# Minibinder variants against a deazaflavin-dependent oxidoreductase

The target was a deazaflavin-dependent oxidoreductase of the nitroreductase family, from Actinomycetes.

Target sequence: MTDTADRSYDVRAVRRALAIGPGSPREARTIDITTLGRRTGRPRRIEIWFHHVDGRWYLSGMPVPRSWHANLSAHPHFTFHLKNGVRADLPATAVPVKDPAVRHRVLSAVVALQDEPGLRTRVTQRQRLEDWLKHSPLIEIVFDDERLRPPLS

Starting minibinder: SKEEVEQKIFDALLKIFAAYVDDEDTEKAAQEAFQFKSPAAEEYFNKLMDKIYDLLSEIAKELDKLLDENDGNVTYEMIEDVVEKLFDEFLKKN

This is the structural model for those sequences.
């Protein structure tokens, strides 16, 4: 019997919750993450959107310095918390996106969300892809549970 | 006016970097982005924003250095001093 023989969450329900797309509402994108504070060594839980692009998952945000990104750079293991409808705490690892073509495709999709009618309520300044490409953080979320990873391509 | 836009930017920088130093998320402070009252103010703001993201990175680097040097003990006054100095330099260049 392995240490992970039983997981408390419904894998099928989690996979459905992770399968968001351009038309998904704000709450379906809204999660918490818990990172390890890089100076304090203490857990830091914040609310954030996640993104699902081409079968993979990402964290990003407006092109400003991010404590969560600095924390993940120092300690890439974190917890991804589903909290809207499906509730699950998913161990994950942050992987920096280094491929410029992948970065361009993913950030194009993320910035395009500002044009979705139900999503453009908080940011008054029009977001520009070139600013995000140059300055925004982008990490891929790789779940520890292999049942939650994208298929091999 | 230019001064009004510059003051709004300065205040936003203080909010962003107070959150940053406290290991809090900065998204909300960034989302409280500036509102403009005239086309001229909007145009001036947009010119600054083309370059402001480099400034944000510079401020973050300086504050990270201070946090490391002071074992995490960075006061609001220290944040204000860094932001004011670097923003003043930014305005002179732009």
């Amino acid at each position: 019997m392995t240490d992970t023989a039983d997981r408390s969450y419904d894998v099928r329900a989690v996979r459905r919750a992770l399968a968001i797309g351009p038309g998904s509402p704000r709450e379906a994108r809204t999660i918490d993450i818990t990172t390890l504070g890089r100076r304090t060594g203490r857990p830091r839980r914040i609310e954030i959107w996640f993104h699902h692009v081409d079968g993979r998952w990402y964290l990003s945000g407006m092109p400003v310095p991010r404590s969560w990104h600095a924390n993940l750079s120092a300690h890439p293991h974190f917890t991804f918390h589903l909290k809207n409808g499906v509730r699950a705490d998913l161990p994950a690892t942050a992987v920096p996106v280094k491929d410029p073509a992948v970065r361009h495709r993913v950030l194009s999709a993320v910035v395009a969300l500002q044009d979705e009618p139900g999503l453009r309520t908080r940011v008054t300044q029009r977001q520009r892809l070139e600013d995000w490409l140059k300055h925004s953080p982008l990490i891929e979320i790789v779940f520890d549970d292999e049942r939650l990873r994208p298929p091999l391509s | 006016s230019k001064e009004e836009v510059e003051q709004k930017i300065f205040d936003a920088l203080l909010k962003i970097f107070a959150a940053y130093v406290d290991d809090e998320d900065t998204e909300k402070a960034a989302q409280e982005a500036f509102q403009f009252k005239s086309p001229a103010a909007e145009e001036y703001f947009n010119k600054l924003m083309d370059k402001i993201y480099d400034l944000l990175s510079e401020i973050a680097k300086e504050l990270d250095k201070l946090l490391d040097e002071n074992d995490g003990n960075v006061t609001y006054e220290m944040i204000e001093d860094v932001v004011e100095k670097l923003f003043d330099e930014f305005l002179k260049k732009n």

All structures and binding changes described here were predicted by computer, and none was measured.

## 1. Thr26Leu and Gln35His

With Thr26Leu and Gln35His, the binder was predicted to grip the target far worse. Thr26, in the binder's second helix, had hydrogen-bonded to the backbone of target Pro65, while Gln35, in a loop, had rested against target Thr124. The variant could not be placed reliably on the target. Leucine lacks threonine's hydroxyl, a plausible cost, but either substitution could have been responsible. The starting design remained the running best.

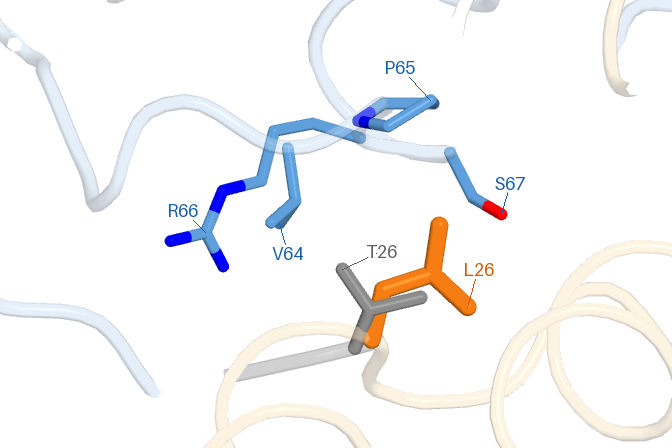
Thr26Leu, with the old side chain in gray, the new one in orange, and target Val64, Pro65, Arg66 and Ser67 in blue. In every panel, a dashed line is a polar contact in that particular model; the text follows the consensus of the predictions, so the two can differ.

## 2. Asp23Thr

For Asp23Thr, predicted binding was far lower. This binder loop aspartate had formed salt bridges with target Arg38 and Arg44, a backbone hydrogen bond to Arg44, and a hydrogen bond to Asn71. No dependable complex emerged with threonine. A neutral, branched side chain was probably a poor replacement for a carboxylate among those arginines, and Asp23 was kept.

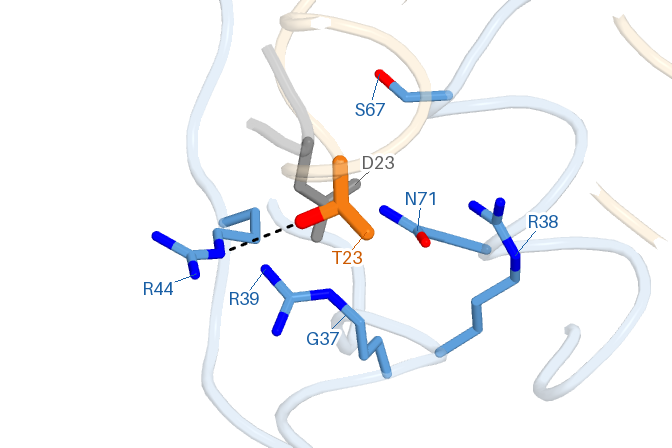
Asp23Thr beside target Arg38, Arg39, Arg44 and Asn71.

## 3. Asp50Ser

Here Asp50Ser was examined, and it greatly enhanced modelled binding. In the binder's third helix, Asp50 had formed a salt bridge with target Arg128. Serine instead hydrogen-bonded to both Arg128 and Asp131 of the target. The likely lesson is that a salt bridge can be a bad bargain when it puts one carboxylate near another, whereas a small hydroxyl can partner either charge.

Farther away, binder Asp23 gained hydrogen bonds to the backbone of target Arg38 and Arg39, and binder Asp25 lost its salt bridge with target Arg66. This variant became the running best.

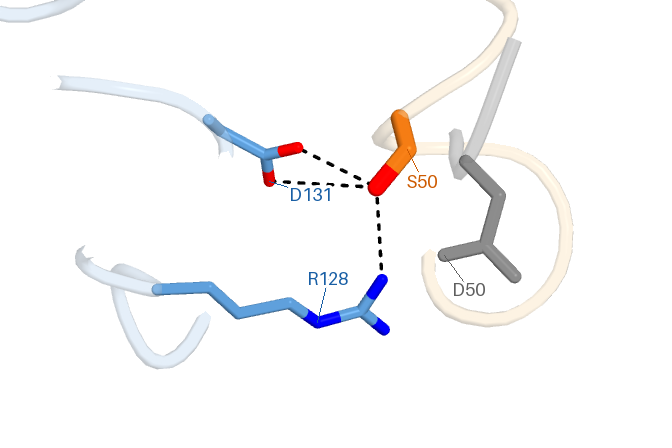
Asp50Ser with target Arg128 and Asp131.

## 4. Tyr53Thr

With Tyr53Thr, the computed grip on the target was far worse. Tyr53, in the binder's third helix, had lain against target Pro63, Asp131 and His135. Threonine kept Pro63 and His135 but no longer reached Asp131. Distant contacts also disappeared, including binder Phe34 against target Met62, suggesting that the large ring helped seat the whole binder. Tyrosine stayed.

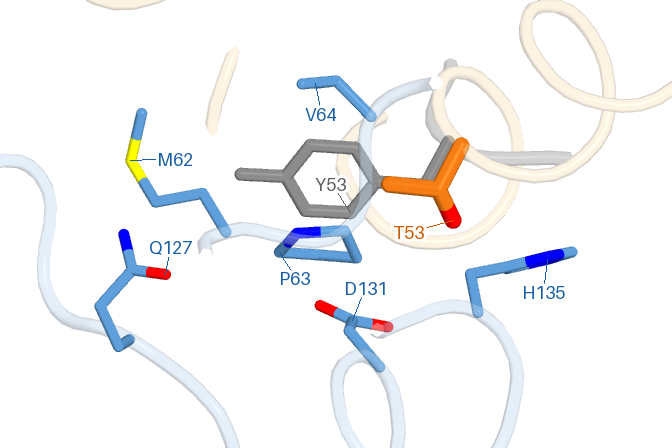
Tyr53Thr near target Pro63, Asp131 and His135.

## 5. Gln31Tyr and Asp54Arg

For Gln31Tyr with Asp54Arg, expected binding was far lower. In the running best, Gln31 of the second helix touched target Arg122, and Asp54 of the third made a salt bridge with target Lys134 and a hydrogen bond to His135. The variant's position on the target was uncertain. Arginine facing a lysine could have been repelled, or tyrosine could have crowded its neighbours, but the two effects were not separated. Both substitutions were dropped.

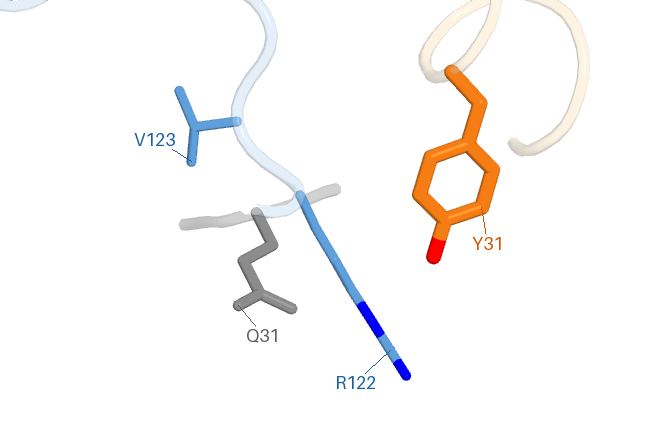
Gln31Tyr laid onto the earlier design's pose, with target Arg122 and Val123.

## 6. Tyr53His

This variant tested Tyr53His, which sharply diminished predicted binding. Histidine touched the same target residues as tyrosine, namely Pro63, Asp131 and His135, so the local contacts did not explain the drop. As with threonine, however, binder Asp23 lost its hydrogen bond to target Thr40, and binder Gln31 and Phe34 parted from target Arg122 and Met62. Tyrosine's full size may have mattered more than simply having a ring. The running best was unchanged.

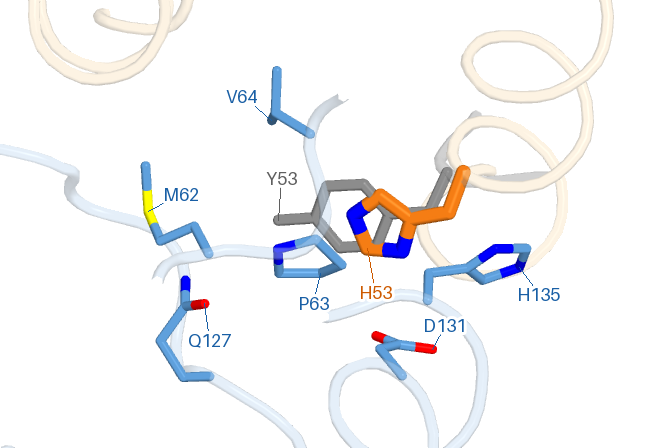
Tyr53His near target Pro63, Asp131 and His135.

## 7. Phe17Ser and Asp23Glu

With Phe17Ser and Asp23Glu, the binder was predicted to hold the target about as well as before. Phe17, in the first helix, had leaned on target Pro65, whereas serine made no lasting contact. Glu23 preserved much of what aspartate did in the running best, including hydrogen bonds to target Thr40 and the backbone of Arg38 and Arg39.

This suggested that the loop could accept a longer acid and that the ring at binder position 17 was dispensable, although opposing effects might have cancelled. Neither substitution was carried forward.

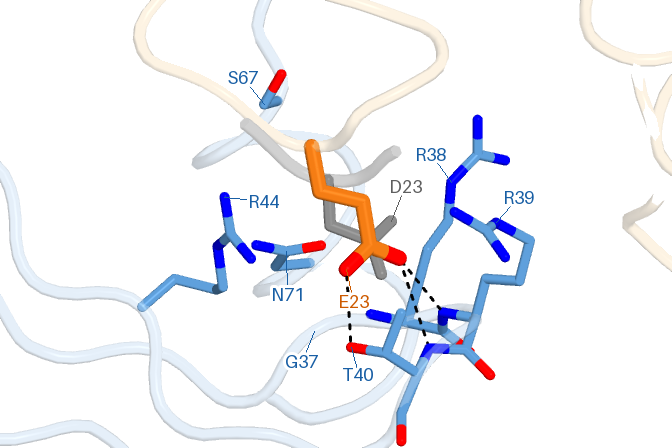
Asp23Glu among target Gly37, Arg38, Arg39 and Thr40.

## 8. Asp23Tyr and Ala30Tyr

For Asp23Tyr with Ala30Tyr, computed binding was far lower. Binder Tyr23 hydrogen-bonded to target Arg38 and reached Ala70 and Asn71, but gave up aspartate's bonds to the target backbone. In the binder's second helix, Tyr30 spread beyond alanine's contact with target Val64 to Pro65 and Arg66. It also bonded to the Pro65 backbone, while binder Thr26 lost its own bond there.

The bulky rings seemed to make new contacts at the expense of better ones, though neither could be blamed alone. The pair was discarded.

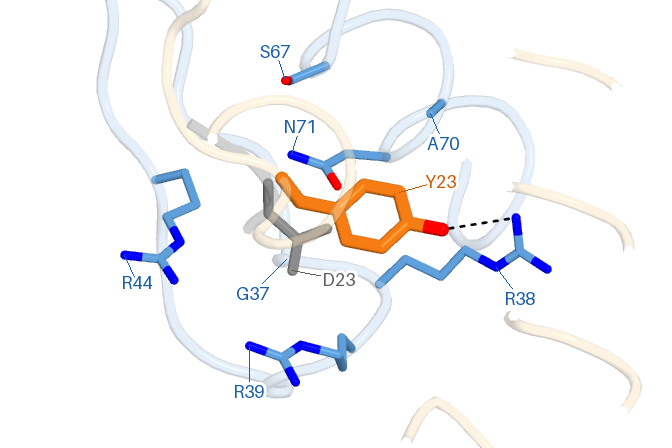
Asp23Tyr with target Arg38, Arg39, Ala70 and Asn71.

## 9. Asp25Met and Phe36His

Here Asp25Met and Phe36His were examined together, and modelled binding fell steeply. Both sat in binder loops, where Asp25 had contacted target Ile46 and Phe36 had only grazed target Gln125. No trustworthy bound arrangement was found, and those modest contacts did not account for so large a loss. Removing negative charge near an arginine-rich surface, or disturbing a loop's shape, might have contributed. Neither substitution was kept.

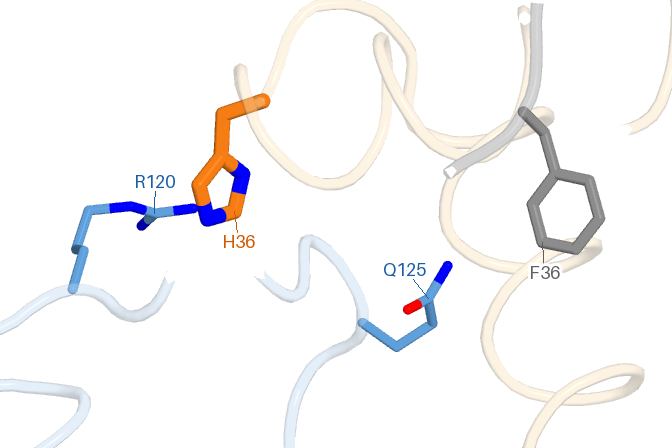
Phe36His laid onto the earlier design's pose, with target Arg120 and Gln125.

## 10. Ser50Asn and Asp64Lys

With Ser50Asn and Asp64Lys, the binder's predicted grip was far weaker. Ser50 had linked target Arg128 and Asp131, and Asp64, farther along the binder's third helix, had formed a salt bridge with target Arg38. The variant had no reliable placement, so its contacts were unknown. Lysine would put a positive charge opposite that arginine, but this pair could not show how much the reversal mattered. The running best stood.

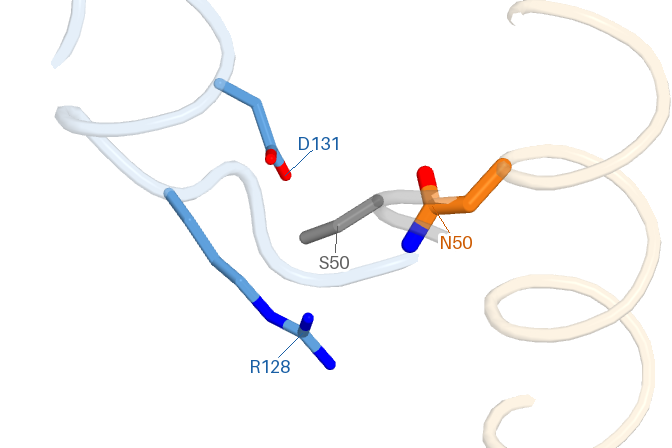
Ser50Asn laid onto the earlier design's pose, with target Arg128 and Asp131.

## 11. Ser50Asn

For Ser50Asn alone, predicted binding was again far lower, so this substitution did not need Asp64Lys to do harm. Asparagine only brushed target Arg128 and Asp131, losing serine's hydrogen bonds, and binder Phe34 came away from target Met62, Val64 and Val123.

Because asparagine is neutral, charge relief alone seemed insufficient to explain serine's advantage. Aspartate and asparagine are similar in size and both fared far worse, pointing to a site that preferred a small hydroxyl. Ser50 was retained.

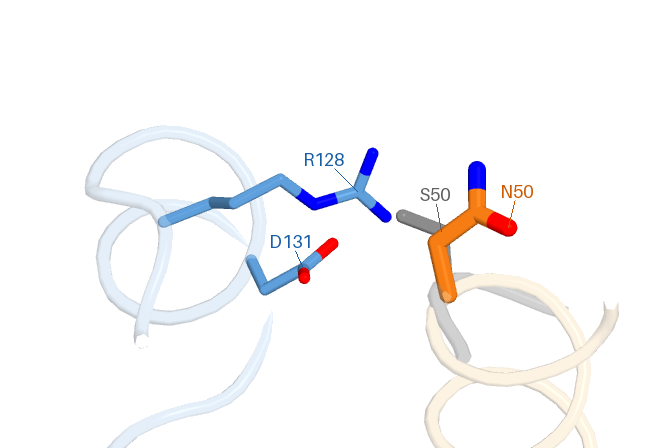
Ser50Asn beside target Arg128 and Asp131.

## 12. Asp54Glu

This variant tested Asp54Glu, and computed binding was essentially unaffected. Glutamate lost the salt bridge with target Lys134 and kept only a faint contact with His135 in place of a hydrogen bond. Those particular bonds apparently contributed little, though the retained negative charge may still have helped at a distance. The running best kept Asp54.

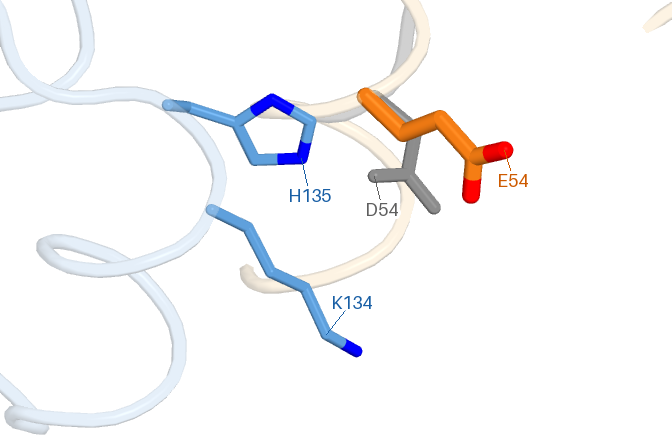
Asp54Glu with target Lys134 and His135.

## 13. Lys8Glu and Leu56Phe

With Lys8Glu and Leu56Phe, the binder was expected to grip the target less well. Position 8, in the first helix, made no persistent target contact with either side chain. Phe56, in the third helix, sat against target Val64 and Pro65 as leucine had. Elsewhere, binder Asp22 lost its salt bridge with target Arg39, and binder Asp23 lost its bond to that residue's backbone. The larger ring may have shifted the binder, but it was not tested alone. The variant was set aside.

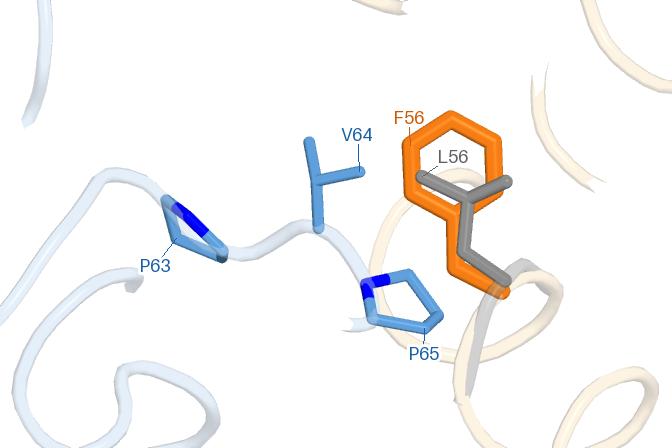
Leu56Phe against target Pro63, Val64 and Pro65.

## 14. Lys8Glu and Phe17Leu

For Lys8Glu with Phe17Leu, predicted binding was higher. Binder Glu8 again had no stable target partner, and Leu17 only skimmed target Pro65, where phenylalanine had packed. Binder Tyr20 gained packing and a backbone hydrogen bond with target Ser67. A backbone hydrogen bond to target Arg44 passed from binder Asp22 to Asp23, and Asp22 lost its salt bridge with target Arg39.

A smaller hydrophobic residue may have let the neighbouring segment settle, while Glu8 may have suited the target's arginines at long range. Neither substitution was isolated, and both entered the new running best.

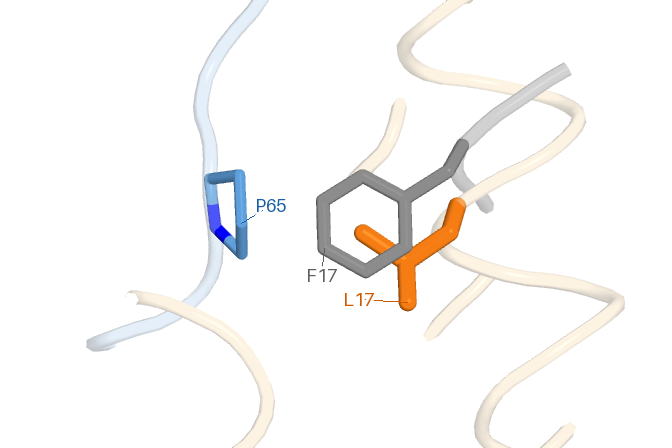
Phe17Leu beside target Pro65.

## 15. Phe34Ser and Phe45Ala

Here Phe34Ser and Phe45Ala were examined, and they diminished modelled binding. Phe34, ending the binder's second helix, had covered target Met62 and Val64 and made a backbone hydrogen bond to Gln125. Serine instead engaged target Val123 and Thr124. In the third helix, Ala45 scarcely reached target Gln125, on which Phe45 had rested, and binder Glu42 lost its hydrogen bond there. Reduced nonpolar burial was a likely cause, with each ring's share unknown. Both phenylalanines stayed.

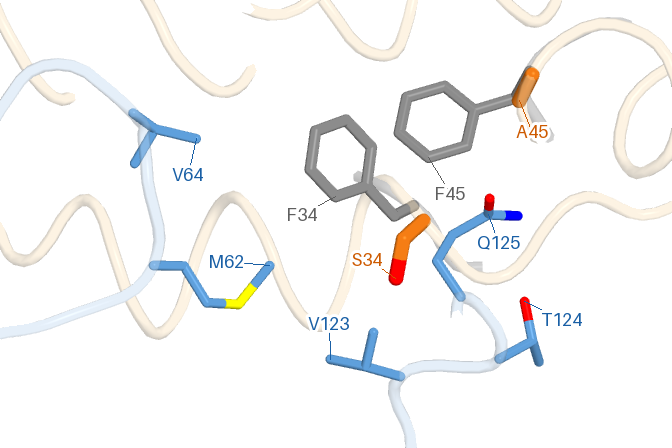
Phe34Ser and Phe45Ala with target Met62, Val64, Val123, Thr124 and Gln125.

## 16. Leu56Val

With Leu56Val, the predicted grip was weaker. Valine still met target Val64 and Pro65, but binder Ala30 lost contact with Val64. Being shorter and less comfortable in a helix, valine probably filled this space less well. Since the variant containing the larger phenylalanine also fell behind, leucine appeared to be the closest fit of the three, and it was kept.

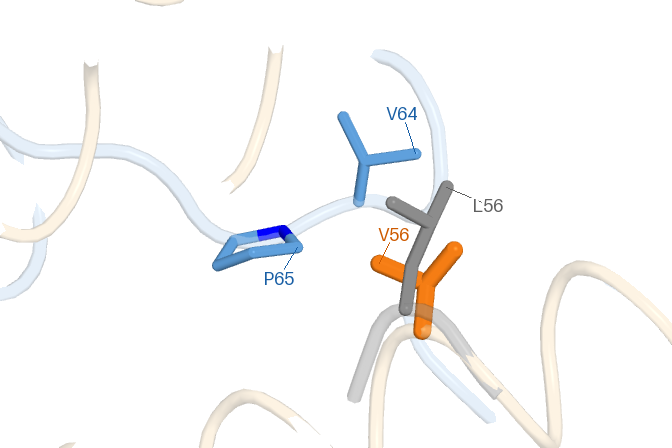
Leu56Val against target Val64 and Pro65.

## The overall best design

Variant 14 was the overall best. It carried Lys8Glu, Phe17Leu and Asp50Ser, and was predicted to bind far better than the start, with a confidently modelled interface.

Final sequence: SKEEVEQEIFDALLKILAAYVDDEDTEKAAQEAFQFKSPAAEEYFNKLMSKIYDLLSEIAKELDKLLDENDGNVTYEMIEDVVEKLFDEFLKKN

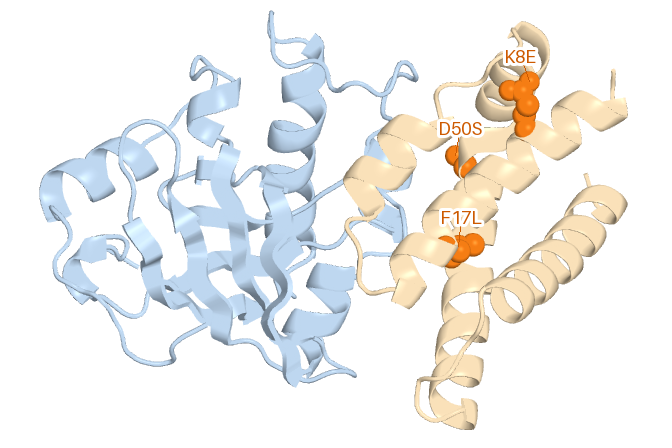
The whole final complex, with the target in pale blue, the binder in pale orange, and side chains that differ from the start as orange spheres.

## What this target wants from a binder

The predictions favored an acidic binder loop facing target Arg38, Arg39 and Arg44, with aspartate, or possibly glutamate, at position 23. In the binder's third helix, they favored a small hydroxyl at 50 to bridge target Arg128 and Asp131, tyrosine at 53 over target Pro63, and leucine at 56 against target Val64 and Pro65. Either acid served at binder position 54.

Paired substitutions gave less certain support for binder Thr26 bonding to the target backbone, a small Ala30, aromatic Phe34 and Phe45, acidic Asp64, and Leu17 together with Glu8.

The predictions argued against removing the acid at binder position 23, replacing Ser50 with aspartate or asparagine, and shrinking Tyr53 or Leu56. More tentatively, they disfavored extra bulk against target Val64 and Pro65, and positive charge opposite target Arg38 or Lys134.